A minibinder for a bacterial PIN domain nuclease

The target is the PIN domain nuclease of a bacterial toxin-antitoxin system.

Target sequence: MKLLLDTQAFLWMQVSPERLGPKAIRLVQDPANELLLSSASSWEIAIKYAIDKLPLPEPPSKYVPDRMASSGVTALPIAHSHALHVADLPQHHRDPFDRLIIAQARMDRLTVLTADRTFDKYDVKVRWAA

Starting binder sequence: DEDDEDDEDEETRERRRRARRLKKLLWEVVAPYIRRLYEARGDRARFRELKREAREKVREEFKDYGPEDMAILMRMLNFFFINVMQGDDFLR

Predicted complex (target, then binder):
Amino acid sequence: MKLLLDTQAFLWMQVSPERLGPKAIRLVQDPANELLLSSASSWEIAIKYAIDKLPLPEPPSKYVPDRMASSGVTALPIAHSHALHVADLPQHHRDPFDRLIIAQARMDRLTVLTADRTFDKYDVKVRWAA
Amino acid sequence: DEDDEDDEDEETRERRRRARRLKKLLWEVVAPYIRRLYEARGDRARFRELKREAREKVREEFKDYGPEDMAILMRMLNFFFINVMQGDDFLR
């Protein structure tokens, strides 16, 4: 299947894979599953790094592409239609990054890997990261 | 509780078959690194260096493969490294 990682699941996969639950580990380990990371997650990582809310061993412009390449995670770009679809989502989140990930998953029919139970309130397939 | 993987589509089955073929080739390329990685488990700098060397070797040996195949190879290689670090401790 195609799995859209949320930002936290991606970072756990890179730094703390033991924090992924046993079902999530099997999903991300299986090479038949394509793993995707949204540009929204890259943007979130860059912002949090710049405001000292997310320490990284190197700048995000190097960290994120290098870790995606080395862990076999594919980039998912944001289209205008993804961004505009956010307006159609119910108001369960205020986090704009999560809302954009949800919009992409709905439009592209992707399953989301997340530990955030709020994702279950949307019309999107979810698998639990933890 | 929902299990959407019970009925895999043909695209996923084809990717699985491709991953099995790539796995055999990958192990031939990484075989020289296996013992060295296990021996380096207590030396983080050495282990990191060996991972870089193995990744570089895989990129060179599979340079004519497409980006989907490279993503499959790197996924398998990354979890091999994780399993070496987190798997059964070799004789404590």

All structures and changes in binding described here are computed predictions, unconfirmed by measurement.

Step 1 mutates the binder's Asp3 to Gln and Gln86 to Leu. Asp3, in the opening loop, grazes target Arg127, while Gln86, in helix 3, has no lasting contact. With these mutations, the target is predicted to find the binder an essentially unchanged partner. Gln3 makes no stable contact, and Leu86 rests against target Glu18, apparently with little net effect. The starting design stays.

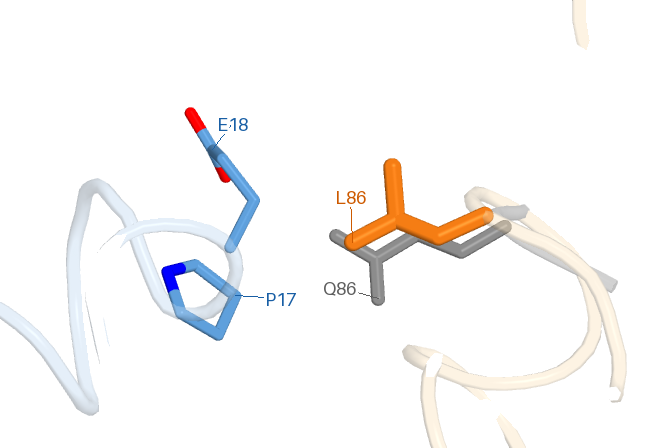
Gln86 to Leu is shown near target Pro17 and Glu18, with the old side chain gray, the new one orange and target residues blue. Each close-up shows one of several predicted models, with close polar atoms joined by dashes; the discussion ignores those that don't recur across predictions.

Step 2 mutates Ala71 to Asn and Arg92 to Gln. Ala71, in helix 3, lies against target Gly72, while the terminal Arg92 has no regular partner. The variant's predicted affinity is higher than that of the starting design. Asn71 keeps the packing and hydrogen-bonds to target Thr74 and the Gly72 backbone, and binder Glu11 gains a salt bridge to target Lys2. Since Gln92 remains unengaged, the new amide at 71 is the likelier cause. Both mutations are carried forward.

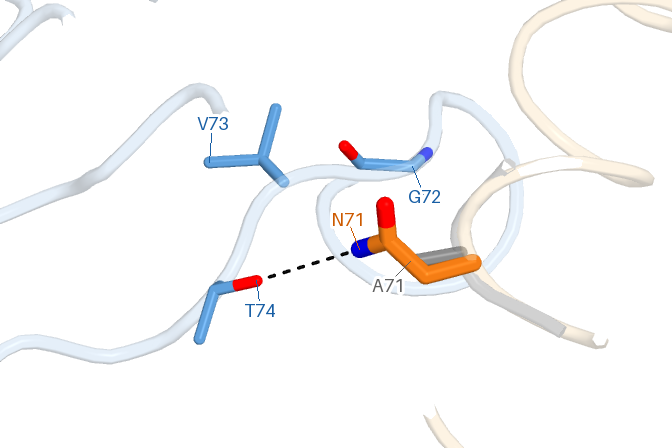
Ala71 to Asn is shown with target Gly72, Val73 and Thr74.

Step 3 mutates Glu11 to Asp, Asn71 to Pro, Arg75 to Leu and Met76 to His. Glu11 and Asn71 make the contacts just described. In helix 3, Arg75 hydrogen-bonds to the target backbone at Val28, Asp30, Asn33 and Gly72, and Met76 leans on target Pro31. The modelled interface is far less stable, with no reliable placement of the binder. Leucine's side chain cannot donate hydrogen bonds and proline can distort a helix, so several causes are possible. The mutations are dropped.

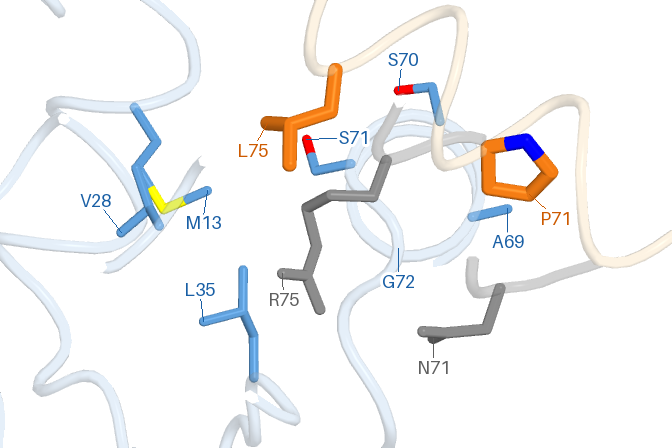
Arg75 to Leu and Asn71 to Pro are shown with target Val28, Leu35 and Gly72.

Step 4 mutates Arg15 to Asp and Phe79 to Ala. Arg15, in helix 1, hydrogen-bonds to the backbone of target Pro31 and lies along Ala32 and Glu34. Binder Phe79 covers target Val28 and Gln29. The prediction is a far poorer binder than the best design so far, with no credible pose. Aspartate may repel target Glu34, and alanine removes a broad nonpolar surface. Neither is kept.

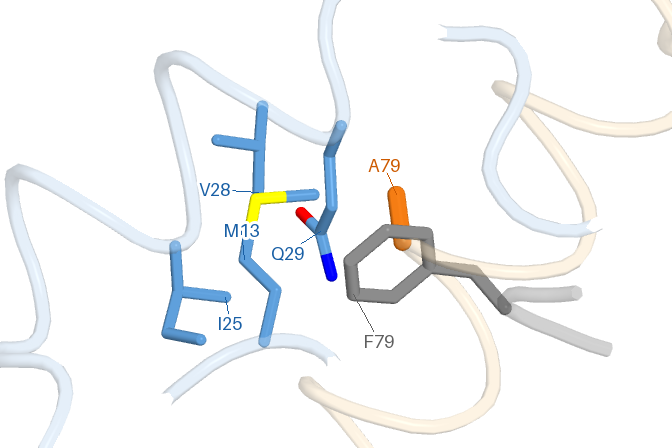
Phe79 to Ala is shown with target Met13, Ile25, Val28 and Gln29.

Step 5 mutates Asp1 to Tyr and Arg15 to Tyr. Asp1 forms a salt bridge with target Arg127, and Arg15 holds the target's Pro31 loop. The binder's computed hold is much weaker, and its position becomes uncertain. A rigid, neutral ring probably substitutes poorly for arginine, though the lost salt bridge may also count. Both are discarded.

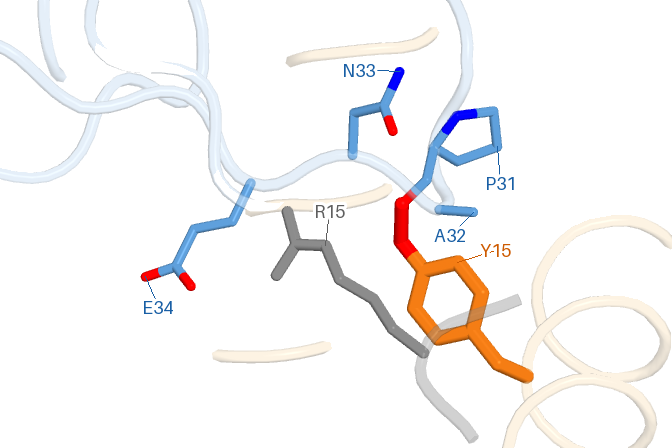
Arg15 to Tyr is shown with target Pro31 through Glu34.

Step 6 mutates Arg15 to Leu and Arg75 to Thr, replacing both arginines that bond to the target backbone. The target is expected to find this a far looser partner. No dependable complex emerges, plausibly because leucine lacks side-chain donors and threonine lacks reach. The step 2 design stands.

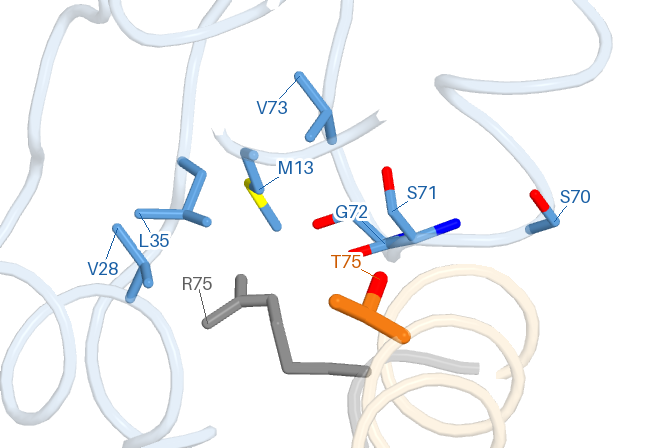
Arg75 to Thr is laid onto the earlier pose beside target Val28, Leu35 and Gly72.

Step 7 mutates Arg15 to Asn, Asn71 to Arg, Ile72 to Thr and Arg75 to Lys. Ile72 only brushes target Pro31, while the others bond to the target's Pro31 and Gly72 loops. Predicted affinity is far lower, no pose is trustworthy, and the set is dropped. Lysine preserves the charge at 75 but lacks arginine's broad fan of donors, although the accompanying mutations prevent blaming it alone.

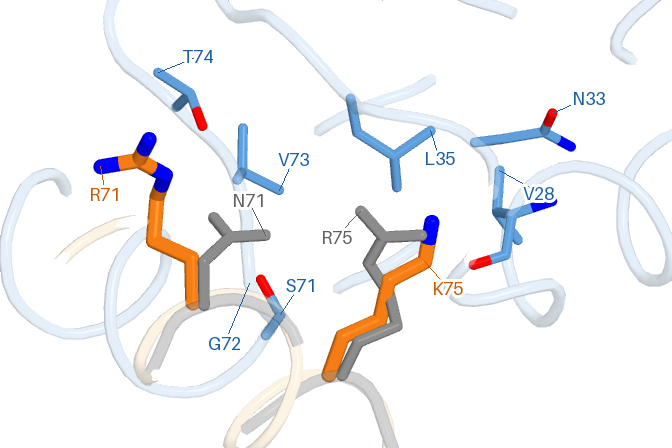
Arg75 to Lys and Asn71 to Arg are laid onto the earlier pose beside target Asn33, Gly72 and Thr74.

Step 8 mutates Glu11 to Asp and Arg15 to Val. These helix 1 neighbours both sit near target Glu34, and Glu11 pairs with target Lys2. The computed interface is much less stable and has no clear geometry. Valine cannot supply arginine's hydrogen bond or charge, and the shorter aspartate may reach the lysine less easily. Neither is retained.

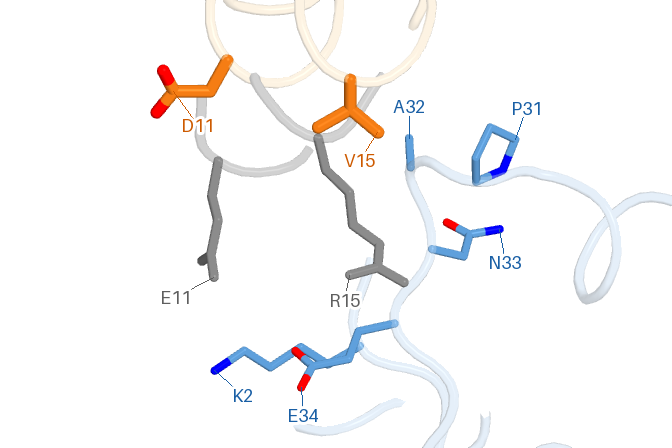
Arg15 to Val and Glu11 to Asp are shown with target Lys2, Pro31 and Glu34.

Step 9 mutates Glu2 to Thr, Glu11 to Arg, Arg75 to Ala and Asn83 to Glu. Glu2 is unengaged, Glu11 pairs with target Lys2, Arg75 bridges the target's loops, and Asn83 skims target Gln29. The result is predicted to be a far poorer binder, without a settled pose. Alanine removes the bridging side chain, and Arg11 may repel target Lys2. The set is discarded.

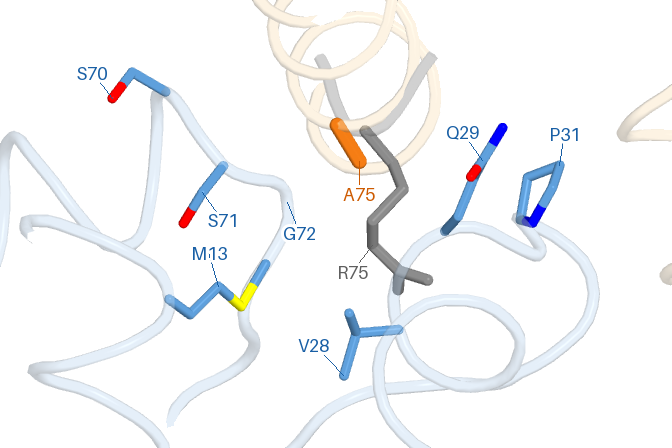
Arg75 to Ala is laid onto the earlier pose beside target Val28, Pro31 and Gly72.

Step 10 mutates Asp1 to Asn, Asp4 to Glu, Arg15 to Asp and Asn71 to Asp. Asp1 and Asp4 pair with target Arg127, while Arg15 and Asn71 bond to the target backbone. The binder's modelled hold is far weaker, and it cannot be placed reliably. Aspartates at 15 and 71 would be poor partners for backbone carbonyls, which need donors. The step 2 design remains the best design so far.

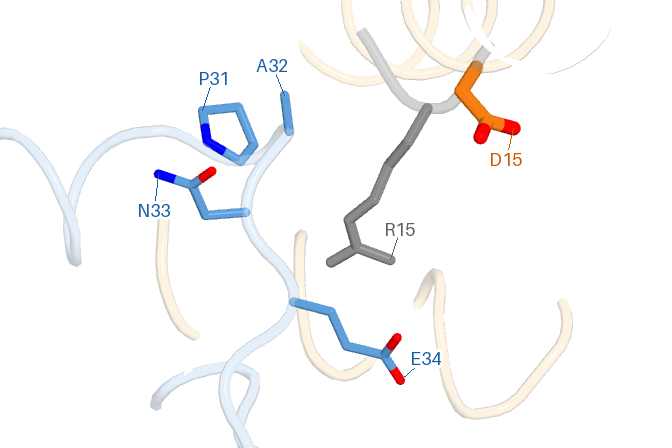
Arg15 to Asp is laid onto the earlier pose beside target Pro31 through Glu34.

Step 11 mutates Lys24 to Pro in helix 1 and Gln86 to Tyr in helix 3. Neither original residue touches the target consistently. The target is predicted to find this binder a tighter partner. Pro24 stays out of the interface, while Tyr86 lies against target Pro17 and Glu18 and hydrogen-bonds to the latter. Its ring and hydroxyl plausibly offer what leucine could not in step 1. Both mutations are carried forward.

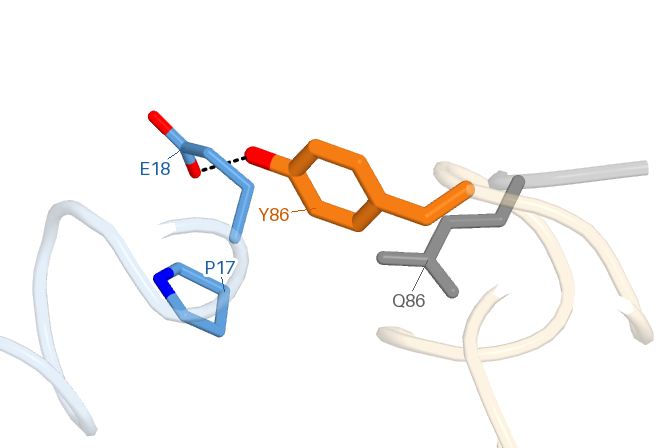
Gln86 to Tyr is shown with target Pro17 and Glu18.

Step 12 mutates Asn78 to Phe, Ile82 to Val, Asn83 to Arg and Leu91 to Phe. In helix 3, Asn78 touches target Ser71, Ile82 touches target Pro17, and Asn83 now has no steady partner. Leu91, in the tail, grazes target Ile25 and Gln29. Predicted affinity is higher than that of the best design so far. Phe78 reaches target Met13 as well as Ser71, and Phe91 settles onto target Ile25 and Gln29. Val82 keeps the proline contact, Arg83 is unengaged, and Arg75 gains a bond to the backbone of target Ser71. Fuller packing by the aromatic rings is a reasonable explanation, though no mutation is isolated. All are carried forward.

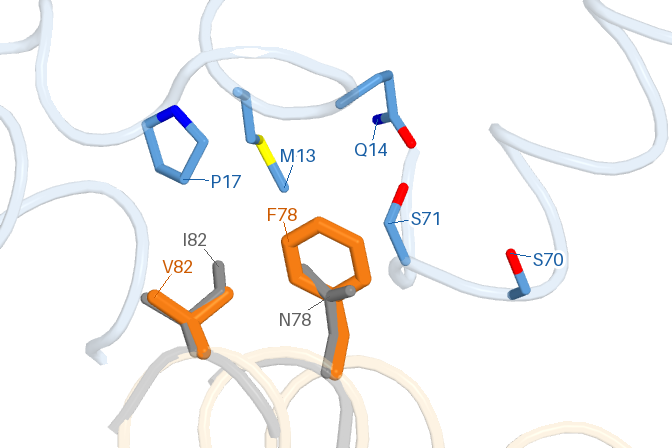
Asn78 to Phe and Ile82 to Val are shown with target Met13, Pro17 and Ser71.

Step 13 mutates Arg75 to Gln and Phe78 to Ala. Arg75 spans the target's loops, and Phe78 covers target Met13 and Ser71. The modelled interface is less stable. Gln75 still bonds to target Val28, Asp30 and Asn33 but misses Ser71 and Gly72, and Ala78 loses target Met13. Glutamine seems to do only part of arginine's job, and lost packing may add to the cost. Neither is kept.

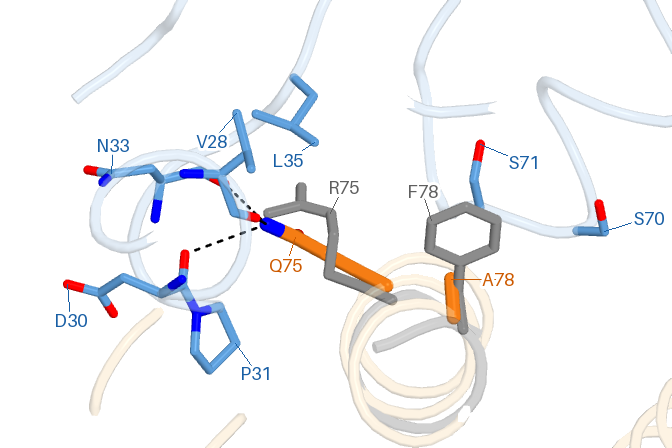
Arg75 to Gln and Phe78 to Ala are shown with target Val28, Asp30, Asn33 and Ser71.

Step 14 mutates Arg15 to Glu, Arg59 to His, Arg75 to Tyr and Phe79 to Trp. Arg15 and Arg75 bond to the target backbone, Arg59 in helix 2 brushes target Ser70, and Phe79 contacts target Met13, Val28 and Gln29. The prediction is a much poorer binder with no convincing pose. Charge reversal near target Glu34 and crowding by the new rings could both contribute. The set is dropped.

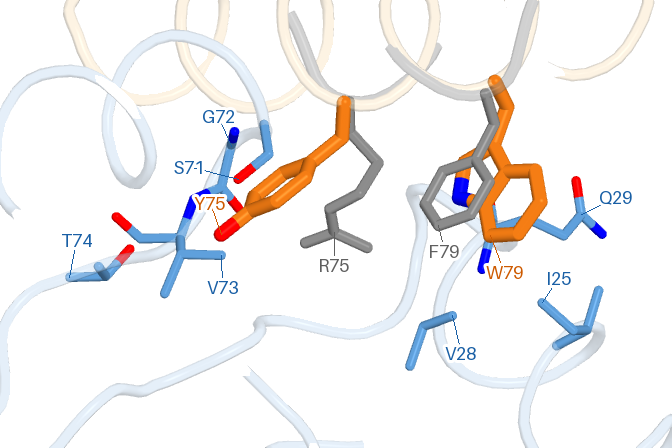
Arg75 to Tyr and Phe79 to Trp are laid onto the earlier pose beside target Val28, Gln29 and Gly72.

Step 15 mutates Asp1 to Glu, Arg16 to Gln, Arg75 to Gln and Met76 to His. Asp1 is by now unengaged, Arg16 forms a salt bridge with target Asp30, Arg75 spans the loops, and Met76 rests on target Pro31. The binder's predicted hold is weaker. Glu1 stays free, Gln16 loses the salt bridge, Gln75 again misses target Ser71 and Gly72, and His76 scarcely reaches the proline. These losses probably add up, and the mutations are discarded.

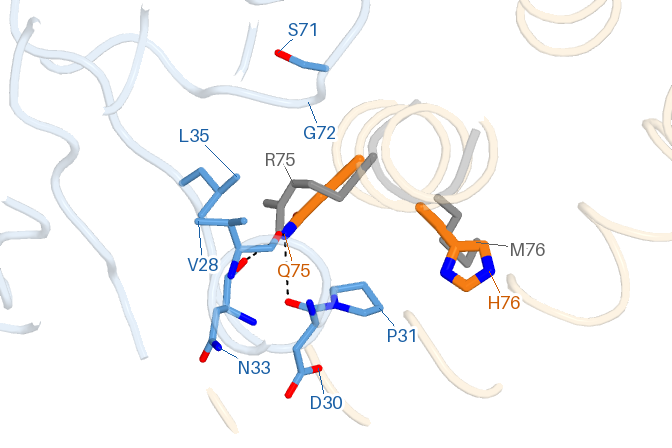
Arg75 to Gln and Met76 to His are shown with target Asp30, Pro31 and Gly72.

Step 16 mutates Glu2 to Asp, Arg16 to Glu, Phe78 to Val and Phe79 to Leu. Glu2 is free, Arg16 pairs with target Asp30, and both rings touch target Met13. The target is expected to find this a far looser partner, and no reliable complex appears. Glu16 likely repels target Asp30, while the smaller side chains may leave gaps. None is kept.

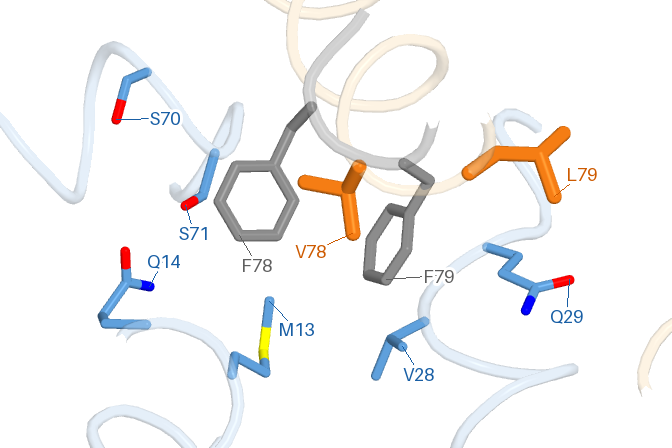
Phe78 to Val and Phe79 to Leu are shown with target Met13, Val28 and Ser71.

Step 17 mutates Arg15 to His, Arg16 to Tyr, Phe78 to Gln and Gln92 to Val. The arginines hold the target's Pro31 loop, Phe78 covers target Met13, and Gln92 skims target Pro22. Computed affinity is far lower, and the pose is unresolved. Losing positive charge beside an acidic stretch of the target, together with aromatic packing, may explain it. These mutations are dropped.

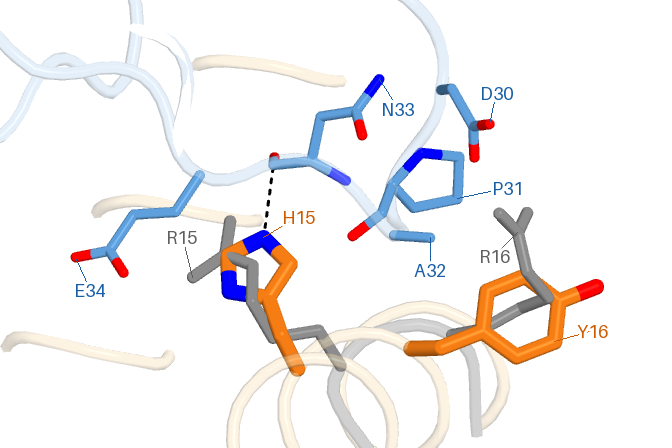
Arg15 to His and Arg16 to Tyr are shown with target Asp30 through Glu34.

The best design overall is that of step 12, predicted to bind far better than the start. It carries Lys24 to Pro, Ala71 to Asn, Asn78 to Phe, Ile82 to Val, Asn83 to Arg, Gln86 to Tyr, Leu91 to Phe and Arg92 to Gln.

Final binder sequence: DEDDEDDEDEETRERRRRARRLKPLLWEVVAPYIRRLYEARGDRARFRELKREAREKVREEFKDYGPEDMNILMRMLFFFFVRVMYGDDFFQ

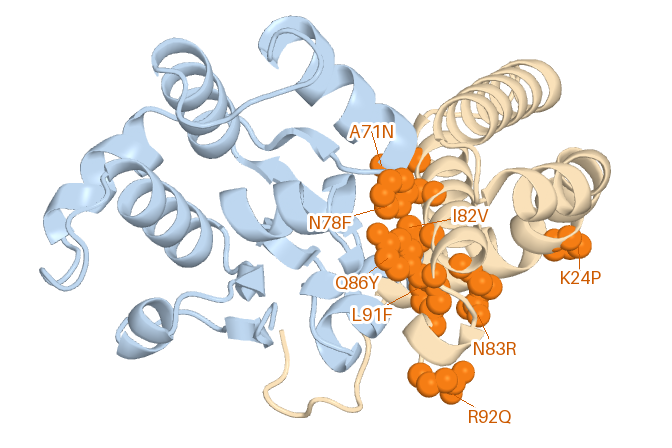
The final complex is shown with the target pale blue, the binder pale orange and side chains that differ from the start as orange spheres.

The predictions favor a binder that offers hydrogen-bond donors to the target's exposed loop backbone. Binder Arg75 bridges the target's Pro31 and Gly72 loops, with binder Arg15 holding the former and Asn71 the latter. Binder Arg16 and Glu11 complement the charges of target Asp30 and Lys2. Beside this polar core, the predictions favor aromatic side chains: Phe78 and Phe79 against target Met13, Tyr86 against target Pro17 and Glu18, and Phe91 against target Ile25.

They disfavor replacing Arg15 or Arg75, putting acidic residues at binder positions 15 or 16, and shrinking the rings at 78 and 79. Because every step combines mutations, these preferences are inferences, best supported for Arg15 and Arg75, where every replacement accompanies a predicted loss.